# Editing a minibinder against a CheY-like receiver domain

A tryptophan stands out on one helix of this site, with a phenylalanine, two arginines and an aspartate nearby. The target is the CheY-like receiver domain of a response regulator, and a 69-residue minibinder meets it with its second helix. Nothing here is measured: all structures and outcomes are computed predictions.

Target sequence: MATILIIDDSPTDVRVFTTLLERAGHQVVAVSSAEEGIERVRTDMPNLVIMDVIMPGMNGFQATRTLTRDPKTQNVPIVMITTKSMETDRVWGLRQGARAFITKPVNEKELLACINELLPSEK

Starting binder: MTEEEKEIIILIIRIISNLEQIIANAKKIMESSSDEEREDYAENIIDYLYVIKMLSFQLIEAIEKELKQ

Structure prediction before any mutation:
């Protein structure tokens, strides 16, 4: 139904998200670094990005800001998903341009509802 | 080494790595001649500070699990 890019350096989390999203009918591509993810968005223009915050090198806040400030990629919705966080973390993520901020462990219904709301309805 | 002990060490290494990035970006602010560049480096520093805070909460949880034995 849509192509979703996962940017997350945890193989376990990637497997969980991939399983959930493929079961829902989406095509999933995963990369393990923010730098690779940014290049992949520029090349592939996925319908949505799932962005982990804590990664070696460039973190998810930096990556989200980079994609949102680039006119070529700024319309690709970004859902940040991360471990236990405070409200101030969520506010900062949304300020960087994320369309949603979700705390792990992720509820399947919550994730799919969030994604469906953000995806274009006619793709 | 237990999995909890490995997790604690990894979290500390990640915190230190983020501190190193804060230092690097702070030096770039001191060297920059552009307000726009200085703002970019400051935003990076704020990002690294949020990540350190998040890692620090994870570290506390990992230590508490180890102490429960």
């Amino acid at each position: 139904m849509a192509t979703i890019l996962i940017i997350d350096d945890s193989p376990t989390d990637v497997r969980v998200f991939t399983t959930l999203l493929e079961r829902a009918g989406h095509q999933v591509v995963a990369v393990s670094s923010a730098e690779e993810g940014i290049e992949r968005v520029r090349t592939d223009m996925p319908n949505l990005v799932i962005m982990d915050v804590i990664m070696p090198g460039m973190n998810g806040f930096q990556a989200t800001r980079t994609l949102t400030r680039d006119p070529k990629t700024q319309n690709v919705p970004i859902v940040m998903i991360t471990t236990k966080s405070m409200e101030t973390d969520r506010v900062w993520g949304l300020r960087q341009g994320a369309r949603a901020f979700i705390t792990k462990p992720v509820n399947e219904k919550e994730l799919l509802a969030c994604i469906n709301e953000l995806l274009p309805s006619e793709k | 080494m237990t999995e909890e002990e490995k997790e604690i060490i990894i979290l500390i290494i990640r915190i230190i790595s983020n501190l190193e990035q804060i230092i690097a970006n702070a030096k770039k602010i001191m060297e920059s001649s552009s307000d726009e560049e200085r703002e970019d480096y400051a935003e990076n520093i704020i990002d690294y500070l949020y990540v350190i805070k998040m890692l620090s909460f994870q570290l506390i949880e990992a230590i508490e699990k180890e102490l429960k034995q």

Each design edits the parent sequence, meaning the best binder so far. Edits lie on the binder's second helix unless noted.

1. Do M54->V and Q58->Y damage the interface? Yes, predicted binding suffers greatly. M54 reaches target V53, I54, F61, T82 and D89, while the shorter valine reaches only target I54. Y58 keeps the hydrogen bond to target T83. An underfilled pocket is a plausible cause, though the edits are not tested separately.

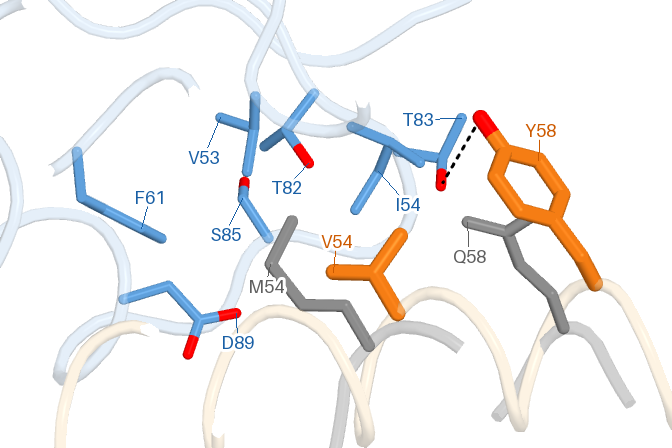
M54->V and Q58->Y, with old side chains gray, new ones orange, and target residues including I54, F61 and T83 blue. In every panel, a dashed line is a polar contact in that particular model; the discussion ignores those that don't recur across predictions.

2. Does Q58->M cost us anything in binding? No, predicted binding holds. Methionine gives up the hydrogen bond to target T83 and rests against target K84, apparently an even trade. A tie leaves the parent sequence unchanged.

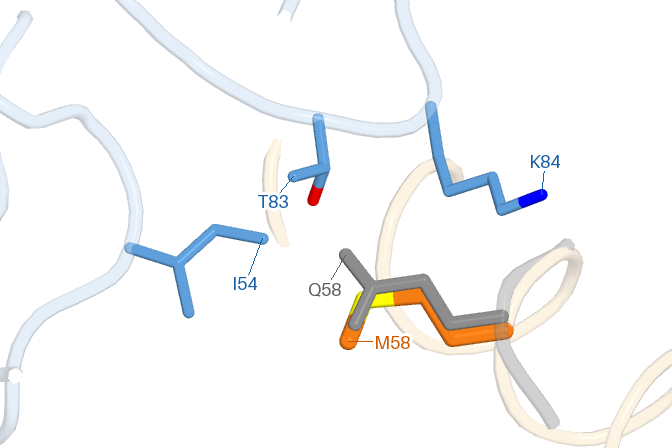
Q58->M beside target I54, T83 and K84.

3. Judge the Y50->H design: does binding drop? No, it is predicted to climb. Histidine keeps tyrosine's packing against target F61, T88 and W92 and turns its contact with target D89 into a hydrogen bond. A compact polar ring seems to suit this partly aromatic, partly acidic patch. The edit joins the parent sequence.

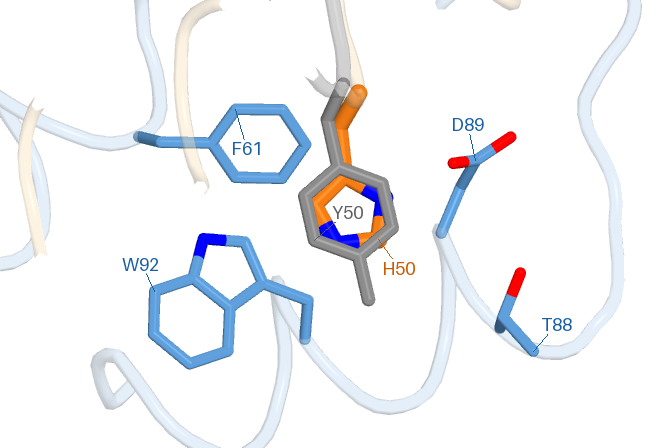
Y50->H among target F61, T88, D89 and W92.

4. Before we order E43->I, does it bind better or worse than the parent sequence? Neither, the prediction is about the same. Salt bridges to target R65 and R69 disappear, but isoleucine still lies against R65 and adds target W92. Packing may compensate for the lost charge. The edit is not kept.

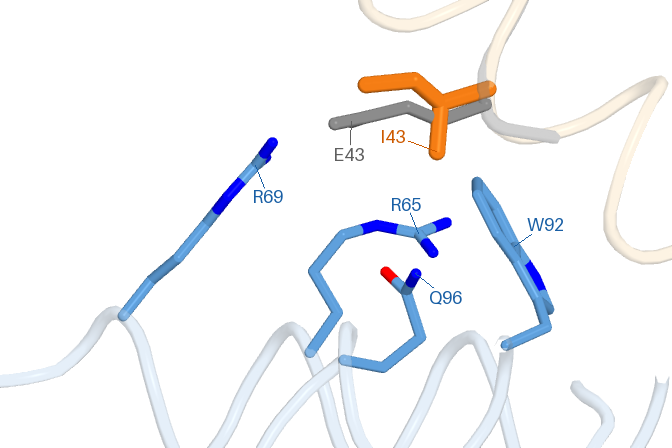
E43->I near target R65, R69 and W92.

5. Can you tell whether E61->W damages the interface? It likely does not, and modelled binding holds. Glutamate only grazes target K84, and tryptophan finds no lasting partner, so the extra bulk appears to go unused. E61 stays.

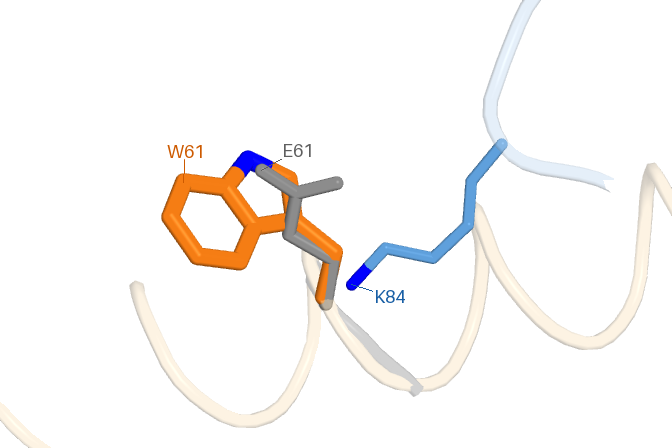
E61->W beside target K84.

6. Do E43->D and L55->F cost us anything? Yes, predicted binding weakens. The shorter D43 keeps the salt bridge to target R69 and packs against target R65 and W92, but loses the bridge to R65. F55 touches target I54 as leucine does. Elsewhere, binder M54 and Q58 lose packing with target S85 and T83, respectively. Either edit could be responsible.

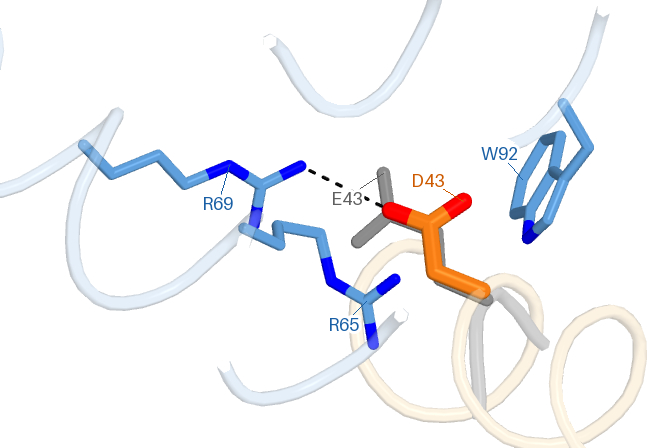
E43->D near target R65, R69 and W92.

7. Judge N44->Q with D47->L: does binding drop? Yes, the modelled drop is large. D47 makes a salt bridge to target R65 and a hydrogen bond to target W92. Leucine can make neither, and simply sits against target F61 and Q96. Q44 also loses asparagine's hydrogen bonds to target Q62 and R65. Together, the edits appear to dismantle a polar network.

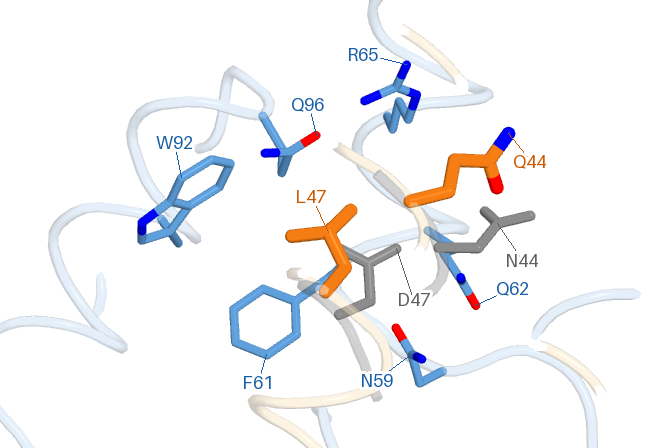
N44->Q and D47->L with target F61, Q62, R65 and W92.

8. Would a design with D47->H and V51->W bind better or worse than the parent sequence? Far worse, by prediction. It has no reliable placement on the target, so its contacts cannot explain the result. Histidine removes the charge that pairs with target R65, and tryptophan may be too large for valine's place against target N59 and F61.

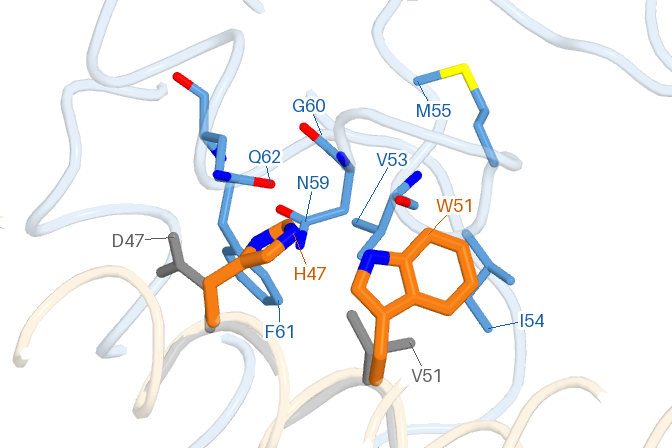
D47->H and V51->W laid onto the parent's pose, near target I54, N59, F61 and Q62.

9. Does D47->M alone damage the interface? Yes, binding is expected to suffer badly. Methionine spreads across target F61, Q62, R65, W92 and Q96, yet lacks aspartate's salt bridge to R65 and hydrogen bond to W92. This single edit suggests that broader packing cannot replace the carboxylate.

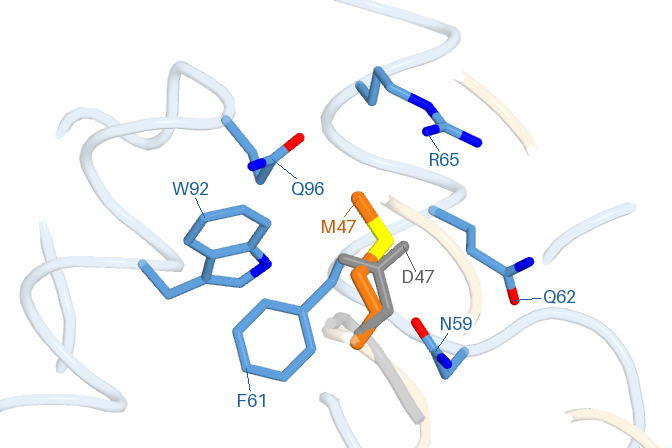
D47->M among target F61, Q62, R65, W92 and Q96.

10. Is there a binding cost to E43->F? No, computed binding holds. Like isoleucine, phenylalanine forfeits the salt bridges to target R65 and R69 and leans on target R65 and W92. Charge seems far more dispensable at binder position 43 than at 47. The parent sequence keeps E43.

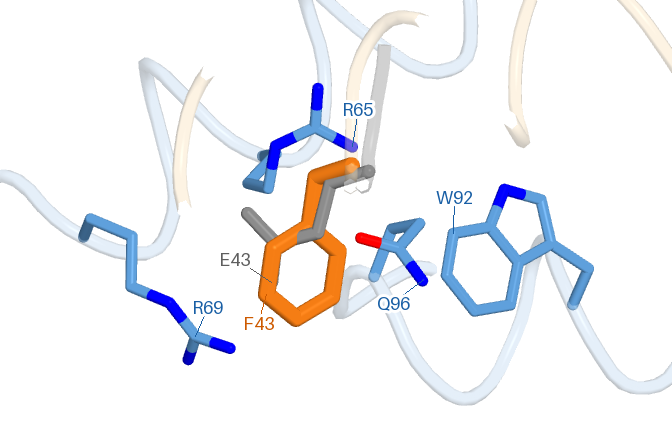
E43->F near target R65, R69 and W92.

11. Judge R14->Q with M54->I: does binding drop? No, modelled binding climbs. Position 14, on the binder's first helix, only brushes the target before and after. The new isoleucine loses methionine's contact with target V53 but retains target I54, F61, S85 and D89. Binder V51 now meets target I54, and binder F57 meets target S85. The stiffer, branched side chain may seat its neighbours better, though neither edit is tested alone. Both join the parent sequence.

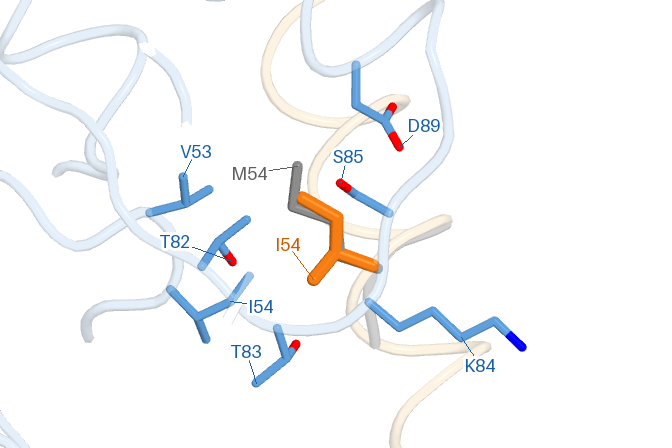
M54->I among target V53, I54, S85 and D89.

12. If we order E43->G, should we expect better or worse binding? Worse, as predicted binding drops. Glycine loses the salt bridges to target R65 and R69 and, unlike isoleucine or phenylalanine, offers almost no packing in return. Its flexibility may also loosen the helix.

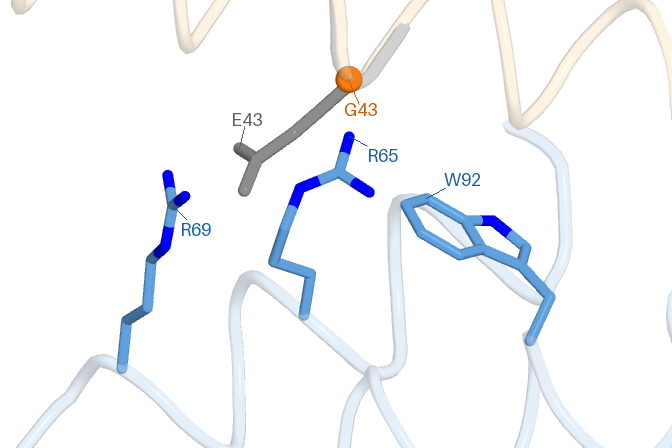
E43->G near target R65, R69 and W92.

13. Would L55->V and F57->V harm the interface? Yes, modelled binding suffers. V55 still touches target I54. F57, however, covers target K84, S85 and M86, while V57 reaches only K84. Binder K53 and I54 also lose contacts with this loop. Reduced loop coverage is a reasonable explanation, but L55->V may contribute.

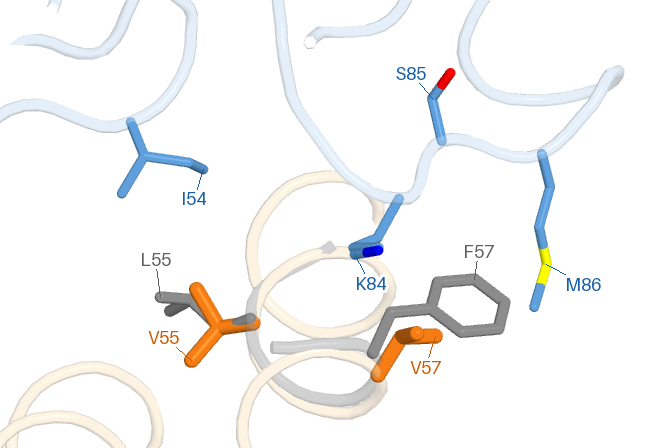
L55->V and F57->V with target I54, K84, S85 and M86.

14. Do H50->N and I54->F cost us binding? Yes, a large loss is predicted. No dependable bound arrangement emerges, so any reason is a guess. Asparagine lacks the ring that lies against target F61, T88 and W92, and phenylalanine may overfill the pocket lined by target I54, F61, S85 and D89.

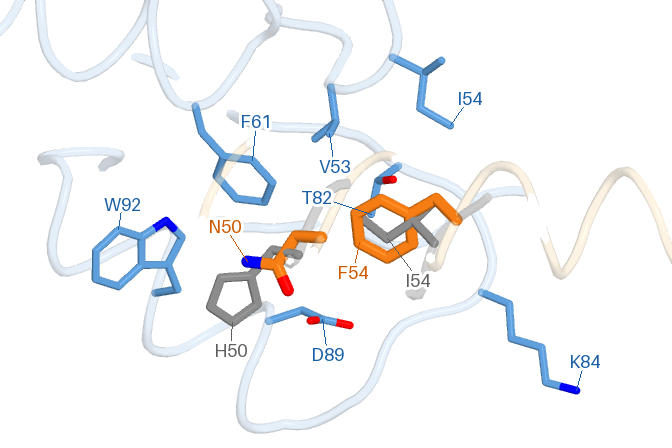
H50->N and I54->F near target I54, F61, D89 and W92.

15. Judge the N44->D design: does binding drop? No, it holds steady in the prediction. Asparagine's hydrogen bond to target R65 becomes a salt bridge, and a hydrogen bond to target Q62 appears. Another acid may add little because binder E43 and D47 already pair with that arginine. N44 stays.

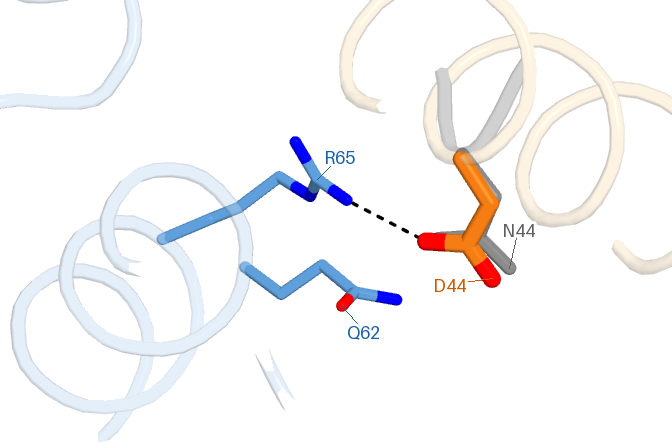
N44->D beside target Q62 and R65.

16. Does a design with D40->E and E43->L bind better or worse than the parent sequence? Neither, its computed binding is about the same. E40 keeps the salt bridge to target R69 and adds one to target R65. L43 loses its bridges to both but packs against target R65 and W92. These shifts may balance out, and neither edit is kept.

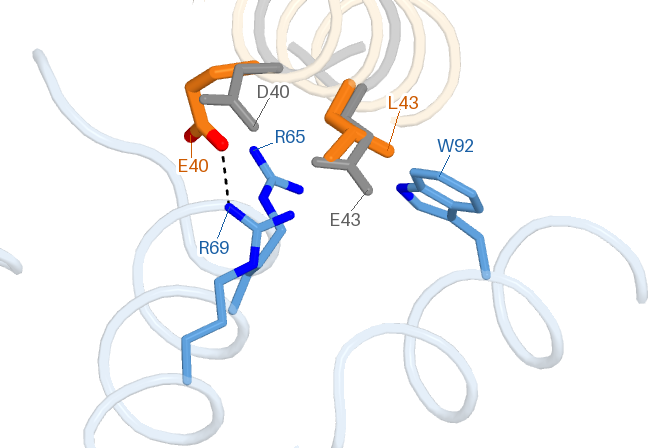
D40->E and E43->L near target R65, R69 and W92.

The best design overall is design 11, which carries R14->Q, Y50->H and M54->I. It is predicted to bind far better than the starting binder, with a confidently modelled interface.

Final binder: MTEEEKEIIILIIQIISNLEQIIANAKKIMESSSDEEREDYAENIIDYLHVIKILSFQLIEAIEKELKQ

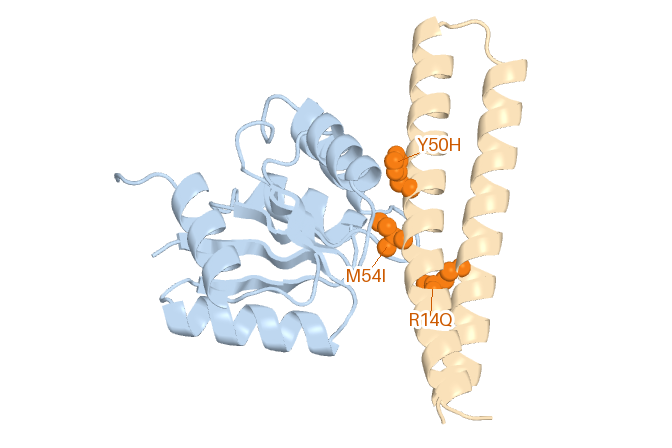
The final complex, with the target pale blue, the binder pale orange, and side chains that differ from the start as orange spheres.

What does this target want from a binder? The predictions favor a helix anchored at positions 47, 50 and 54. They favor aspartate at 47 to link target R65 and W92, and histidine at 50 to pack against the aromatic residues while hydrogen bonding to target D89. At 54, a medium-sized hydrophobic side chain such as isoleucine appears to fit. Designs with valine or phenylalanine there fare much worse, although every edit at 54 comes paired with another.

Around that core, the favored design sets V51 and L55 against target I54, pairs K53 with target D89, and lays F57 along the target's K84 to M86 loop. Binder position 43 accepts glutamate or a sizeable hydrophobic residue, and positions 40, 44, 58 and 61 each tolerate at least one replacement without gain. The predictions argue against removing the acid at 47 or placing glycine at 43 and, less certainly, against enlarging 51 or shrinking 57.